The target is an HNH endonuclease signature motif containing protein from Actinomycetes.

Target sequence: MPTIPKPRPTLRERILAKVEENEAGCWIWQGARDSKGYGKIKVDGIQRGAHRVAYEALVAPITPGLVIDHLCRVTLCVNPEHLEPVTYLVNNLRGEGLPARYAERTHCDKGHEFTPENTYLCKQPRNPSRFSRRCRTCERIRDGERRRAKKALNRS

Starting nanobody, numbered sequentially: QVKLQESGGGLVQPGESLTLSCAVSVRLSSFSVMGWYRQAPGKQREMVASIRRSGITYYLDSVKGRFTVSRDNTKNTVKLQMNSLKPEDTAIYYCNALKLRPVTADRYWGQGTQVTVSS

Predicted starting complex, target first:
């Protein structure tokens, strides 16, 4: 009696089977992930970003040269409604998620206001004629966490 | 029940224009993406243009600058303005809608309308 092979799941089915929705409407990737916290999925033997694959499989091709910005700021999110193809420049200006048409942010991701006293400019490593804004309050918090981690290590 | 009905296809000369229209039986806001695909004989179906609920658009490179997708939420229609038509644009054009829901994606298709650009 011949065996009928079971159909392989489509790429769309594979994506949808690997997500769980959270209370913010994010589709949280449950499969493999890289060290930067992005989801990964193998397509034709090649590991690819789950958010890029999901966008292309569900919405539209991504124009060559564009990157995907997570509007929700959740790197494991693959909900296409939370994803926008943008230029690398727009993605850098947004930091963690404002749309390009609202590139003039007044507050950082943690809610600290970009006042002159709380903002400083950093040269971009790959383009030193360009600058990005950094929140001084967030930098102080990160520096304090690094100091506490170093102190804890020295106690041993 | 979601129904999509295309109209506006026909035979035209190179360089002429056509407007395709897609009447939708439910509110357009029900869909995350609306757009147009085309399929020429012997070729695979390809996305020509789409418009997201947010207004973000996509265009196939070969039609960019010539075609414009738009929607009219009052009339529940999606349109494709096709200018400077070329023989290579000859195909059946399909209206498409995508509804994204928690962990699902449902696509809806029209029956298609023929566009023929004489050579």
């Amino acid at each position: 009696m011949p065996t009928i092979p079971k159909p392989r799941p489509t790429l769309r089915e594979r994506i949808l089977a690997k997500v769980e929705e959270n209370e913010a409407g994010c589709w949280i990737w449950q499969g493999a992930r890289d060290s930067k916290g992005y989801g990964k999925i193998k397509v034709d033997g090649i590991q690819r970003g789950a958010h890029r694959v999901a966008y292309e499989a569900l919405v539209a091709p991504i124009t060559p040269g564009l990157v995907i910005d997570h509007l929700c700021r959740v790197t494991l999110c693959v909900n296409p409604e939370h994803l926008e193809p943008v230029t690398y420049l727009v993605n850098n200006l947004r930091g963690e998620g404002l749309p390009a048409r609202y590139a003039e942010r007044t507050h950082c991701d943690k809610g600290h206001e970009f006042t002159p006293e709380n903002t400083y400019l950093c040269k971009q490593p790959r383009n030193p004629s360009r600058f990005s804004r950094r929140c001084r309050t967030c930098e102080r918090i990160r520096d304090g966490e690094r100091r506490r981690a170093k102190k804890a290590l020295n106690r041993s | 029940q979601v129904k999509l009905q295309e109209s506006g296809g026909g035979l035209v000369q190179p360089g002429e224009s056509l407007t395709l229209s897609c009447a939708v039986s439910v509110r357009l806001s029900s869909f995350s993406v609306m757009g147009w695909y085309r399929q020429a004989p012997g070729k695979q179906r390809e996305m020509v243009a789409s418009i997201r609920r947010s207004g973000i658009t996509y265009y196939l490179d070969s039609v960019k600058g010539r075609f414009t997708v738009s929607r009219d939420n009052t009339k529940n229609t999606v349109k494709l303005q096709m200018n400077s038509l070329k023989p290579e644009d000859t195909a059946i054009y399909y209206c498409n809608a995508l509804k994204l829901r928690p962990v699902t994606a449902d696509r809806y298709w029209g029956q298609g309308t023929q566009v023929t650009v004489s050579s």

Every structure and outcome below reflects how a prediction model sees the interface, and none comes from an experiment.

## Mutant 1

The starting nanobody is the first template and receives S32→N and V103→L. Its S32 hydrogen-bonds to target E81, and its V103 rests on target V19. The mutant is a poorer predicted binder. Both new residues keep those partners, but binder R53 loses its salt bridge to E81, perhaps displaced by the larger asparagine.

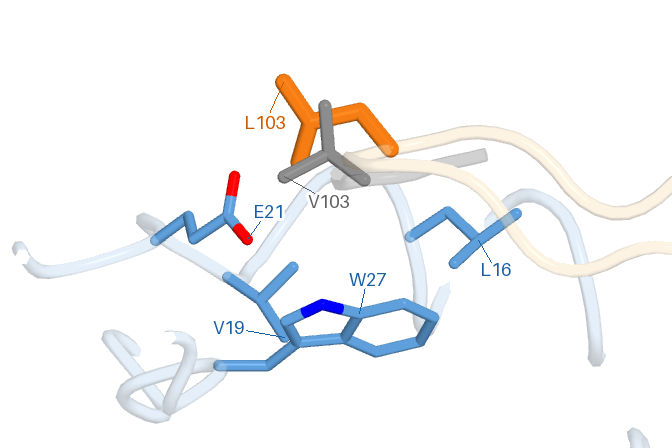
V103→L beside target L16, V19, E21 and W27, with the old side chain gray, the new one orange and target residues blue. These views use one predicted model apiece and draw its polar contacts as dashes; the text goes by what most predictions agree on, which may be fewer bonds.

## Mutant 2

The edits are M34→L, R52→Q and R107→D. Binder M34 has no stable contact, R52 hydrogen-bonds to target Y55 and the P80 and L83 backbone while touching V59, and R107 bonds to the backbone of target L58.

This mutant is far superior by the score and becomes the template. L34 stays out of contact, and Q52 gives up the backbone bonds but keeps the bond to target Y55, lying against Y55 and V59. D107 forms a salt bridge with target R12, which releases the backbone of binder A105. Replacing a positive charge with a negative one near R12 plausibly helps, although no edit is tested alone.

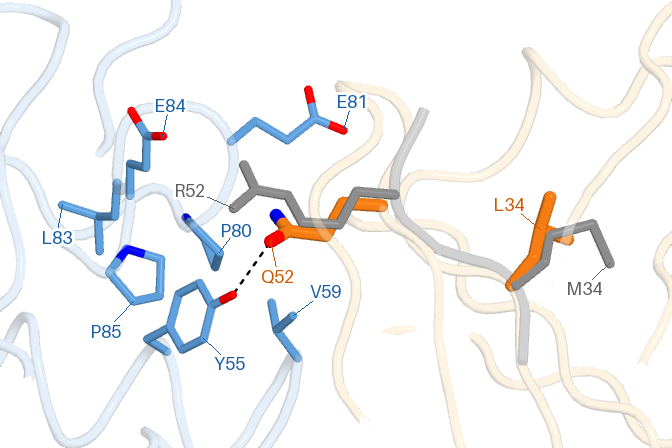
R52→Q and M34→L, with target Y55, V59, P80 and L83.

## Mutant 3

S32→N and V103→L return, joined by I56→S. In the template, S32 bonds to target E81, I56 lies against target E84, and V103 grazes target L16. By the score, the result is inferior. L103 gains a backbone bond to target L16, but S56 loses E84, and binder Q52 and L100 lose packing against target Y55 and P80, respectively. These losses may outweigh the gains.

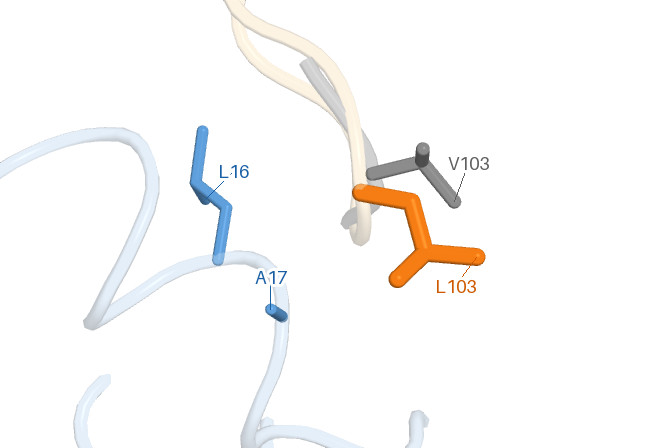
V103→L near target L16 and A17.

## Mutant 4

V103→L is paired with D106→T; the valine only brushes target L16, and the aspartate has no lasting partner. Predicted binding is essentially unchanged, and the template stays. L103 reaches target V19, while T106 remains free. This suggests that the leucine is tolerated and that other edits account for the declines in mutants 1 and 3.

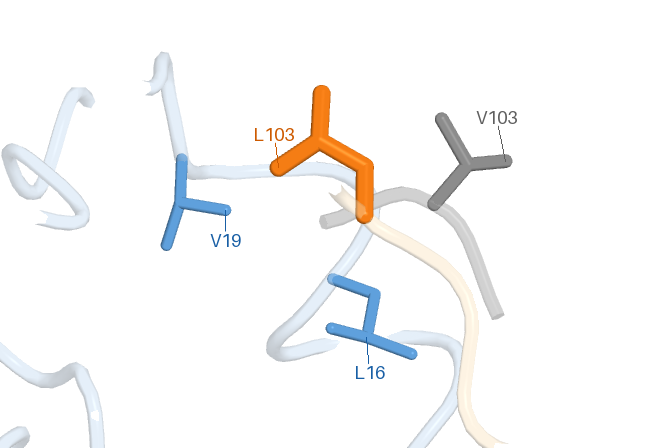
V103→L with target L16 and V19.

## Mutant 5

This mutant combines Y58→R, L100→M and R101→G. Binder Y58 covers target A60 and P61, L100 nestles among target W27, L58 and P80, and R101 skims W27. It is a far poorer predicted binder. The nanobody can no longer be placed reliably, so new contacts cannot be read. Loss of the aromatic ring and a more flexible CDR3 are possible causes.

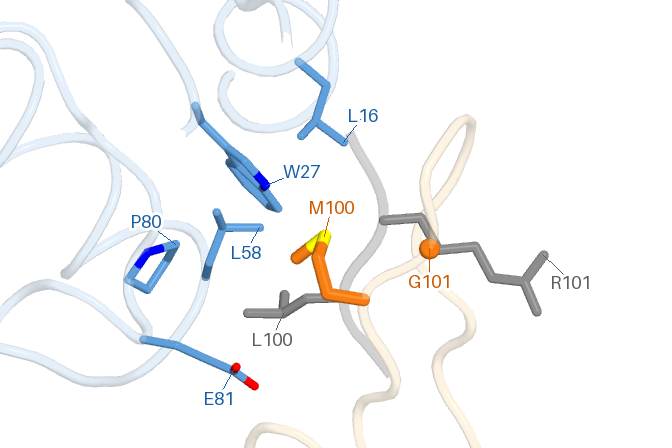
L100→M and R101→G laid onto the template's pose, near target W27, L58 and P80.

## Mutant 6

L100→F, V103→I and D107→S alter the leucine against target W27 and P80, the valine near target L16, and the aspartate paired with target R12. The mutant proves far inferior by the score, and its binding position is uncertain. Serine cannot make the salt bridge, and phenylalanine may be too bulky for the leucine's site.

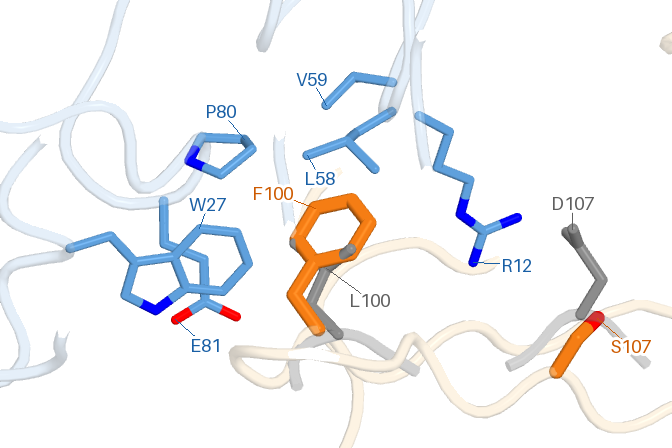
L100→F and D107→S, with target R12, W27, L58 and P80.

## Mutant 7

Both I56→P and Y58→A fall in CDR2, where the isoleucine meets target E84 and the tyrosine meets target A60 and P61. A much poorer predicted binder results. P56 holds no steady contact and A58 scarcely reaches target A60, so lost packing is a likely cause. Proline may also strain the backbone.

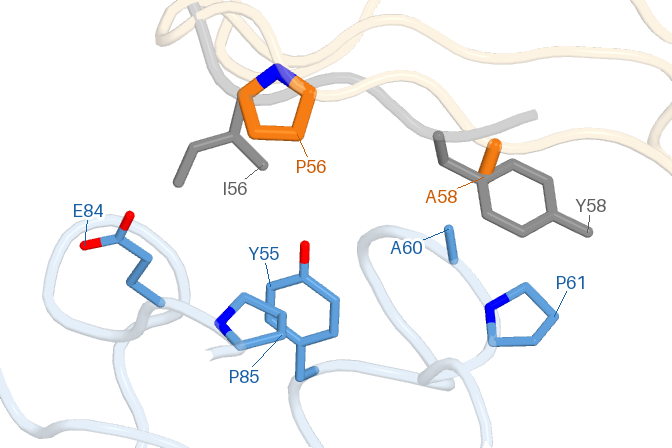
Y58→A and I56→P opposite target A60, P61 and E84.

## Mutant 8

S32→P, R101→L and D107→G replace, respectively, a hydrogen-bond partner of target E81, a faint contact of target W27 and the charged partner of target R12. By the score this mutant is greatly inferior. No dependable pose emerges, possibly because proline and glycine cannot supply the two polar side-chain interactions.

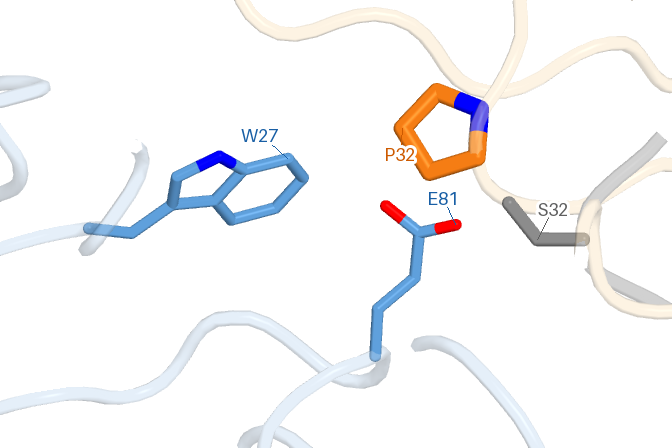
S32→P beside target W27 and E81.

## Mutant 9

R101→F changes the residue at the edge of target W27, and D107→E lengthens the acid facing target R12. The pair gives a poorer predicted binder. E107 keeps the salt bridge and F101 only brushes target L16 and W27, so the contacts do not explain the decline.

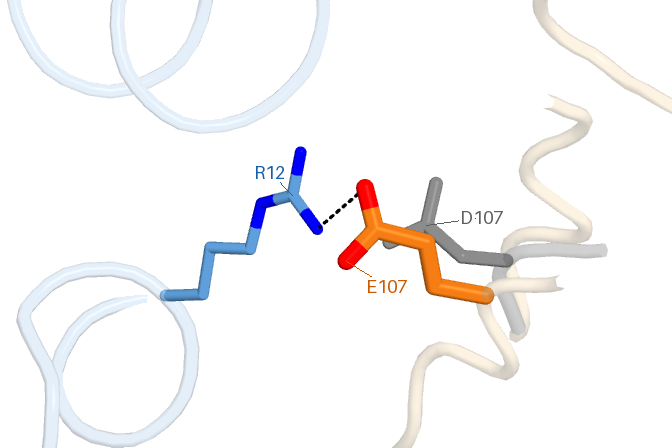
D107→E with target R12.

## Mutant 10

Three consecutive CDR3 residues change: P102→Q, V103→T and T104→A. The proline lies against target E21, and the other two lightly touch target L16. The mutant is far inferior by the score and has no trustworthy placement. The proline may help shape the loop, but its effect cannot be separated from the others.

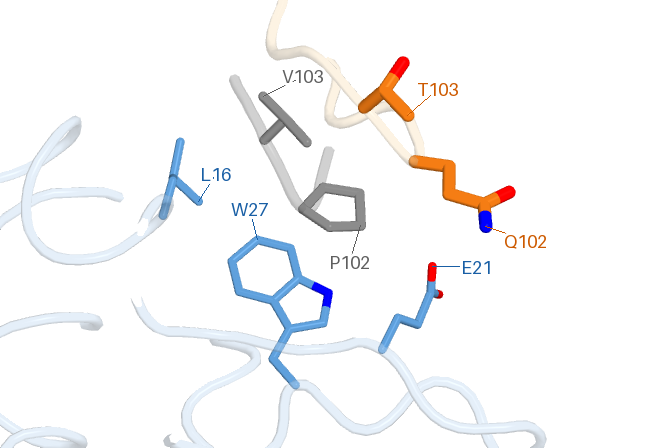
P102→Q and V103→T laid onto the template's pose, near target L16, E21 and W27.

## Mutant 11

Y58→W enlarges the ring over target A60 and P61, while R101→Y replaces the arginine skimming target W27. This is a poorer predicted binder than the template. W58 keeps the packing and adds a hydrogen bond to the target P61 backbone, and Y101 remains marginal. These contacts offer no clear reason for the result.

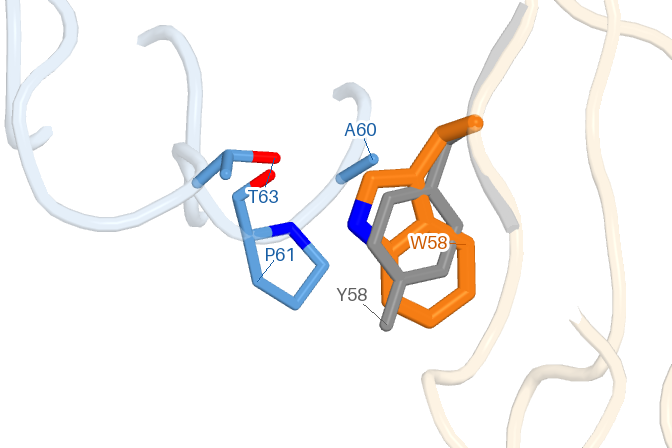
Y58→W against target A60, P61 and T63.

## Mutant 12

Y58→W, again at target A60 and P61, now accompanies R53→A, which replaces a salt-bridge partner of target E81. The mutant is a better predicted binder and is carried forward as the template.

W58 again bonds to the target P61 backbone, and A53 has no stable contact. Binder R101 now forms a salt bridge with target E81, and V103 settles against target E21 and W27. Since mutant 11 shares the tryptophan, the difference presumably comes from removing R53, keeping R101, or both.

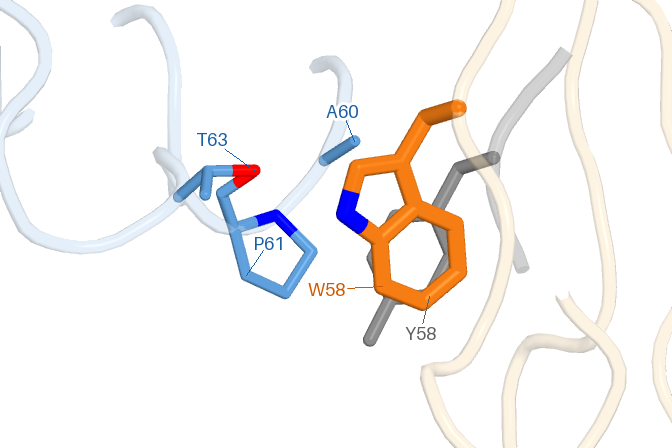
Y58→W with target A60, P61 and T63.

## Mutant 13

The edits V33→I, L100→I and V103→L all preserve hydrophobic character. Template V33 contacts target V59, L100 contacts target W27 and P80, and V103 contacts target E21 and W27. The combination is far inferior by the score, with no reliable pose. Shape may matter here, since isoleucine branches closer to the backbone than leucine and the other two edits add bulk.

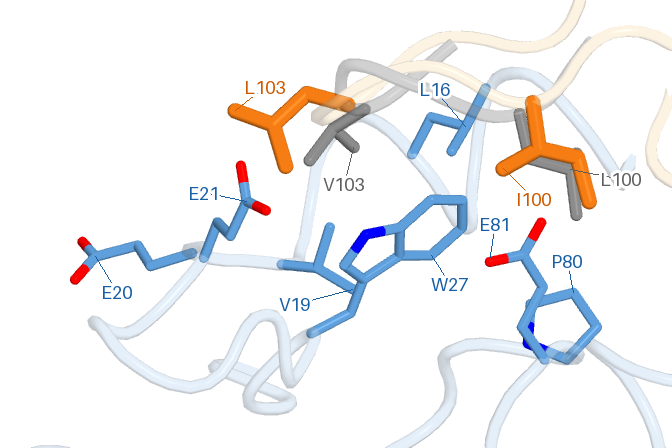
V103→L and L100→I, with target E21, W27 and P80.

## Mutant 14

W58→L and L100→I change the residues lying on target A60 and P61 and on target W27 and P80. The outcome is a far poorer predicted binder whose position cannot be assigned with confidence. Leucine lacks tryptophan's broad face and side-chain hydrogen-bond donor, and isoleucine may again fit badly.

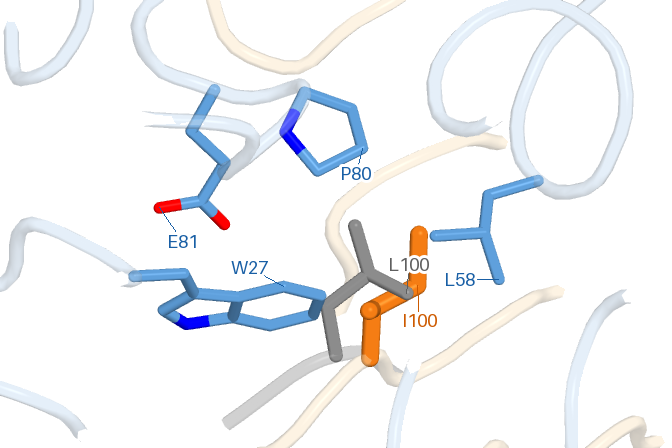
L100→I laid onto the template's pose, near target W27, L58 and P80.

## Mutant 15

W58→Y is combined with L98→E and V103→G. Binder W58 bonds to target P61, L98 leans on target L58, and V103 meets target E21 and W27. This mutant is inferior by the score. E98 pairs with target R12 and G103 makes a backbone bond to target L16, but the pose shifts. Binder Y58 lacks the P61 bond, S32 loses target E81, and L100 loses target P80, which may cost more than the new bonds return.

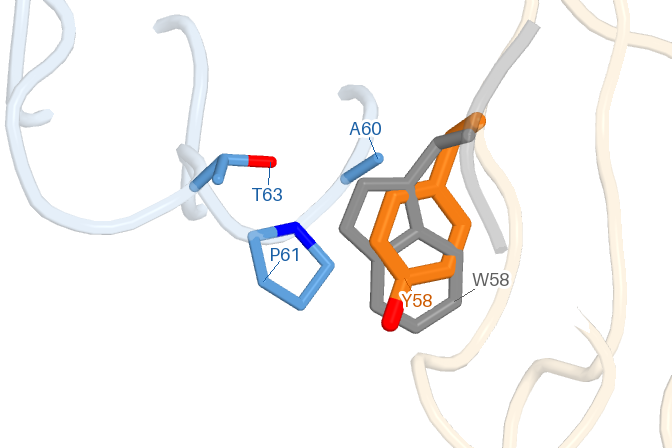
W58→Y beside target A60, P61 and T63.

## Mutant 16

W58→L, V103→E and T104→Q replace the ring on target A60 and P61, the valine on target E21 and W27, and a threonine grazing target L16 and W27. The mutant is a much poorer predicted binder and lacks a convincing pose. Besides the loss of the ring, repulsion between binder E103 and target E21 may contribute.

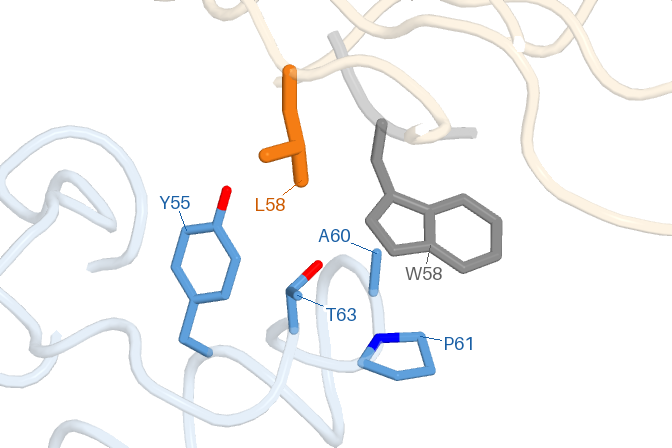
W58→L with target Y55, A60, P61 and T63.

## The design and its interface

The best design overall is mutant 12, which carries M34→L, R52→Q, R53→A, Y58→W and R107→D. It is far superior to the start by the score, and its interface is predicted with confidence.

Final sequence: QVKLQESGGGLVQPGESLTLSCAVSVRLSSFSVLGWYRQAPGKQREMVASIQASGITWYLDSVKGRFTVSRDNTKNTVKLQMNSLKPEDTAIYYCNALKLRPVTADDYWGQGTQVTVSS

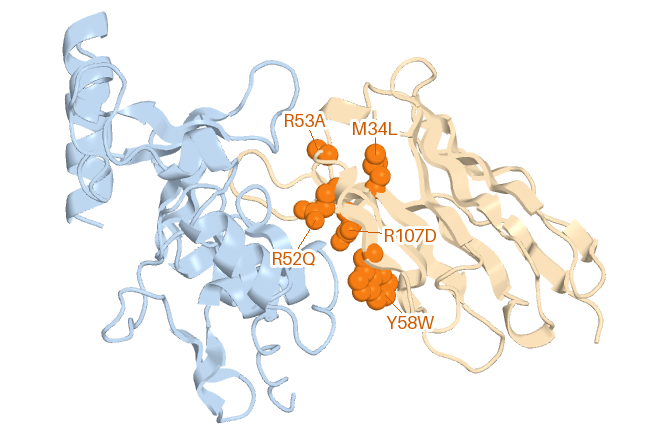
The whole final complex, with the target pale blue, the binder pale orange and side chains that differ from the start as orange spheres.

The predictions favor closely fitted hydrophobic contacts supported by complementary polar ones. Binder position 58 suits an aromatic ring over target A60 and P61, where tryptophan also bonds to the backbone. Position 100 suits leucine against target W27 and P80. Binder V33, M47, I56, L98 and V103 extend the packing.

Among polar contacts, the favored design has Q52 bonding to target Y55, S32 and R101 engaging target E81, and D107 pairing with target R12.

The predictions disfavor mutants that remove the ring at binder position 58, replace S32, I56, L100 or R101, drop the acid at 107, or rewrite 102 to 104 together. Because every mutant carries several edits, each of these preferences is an inference from combinations.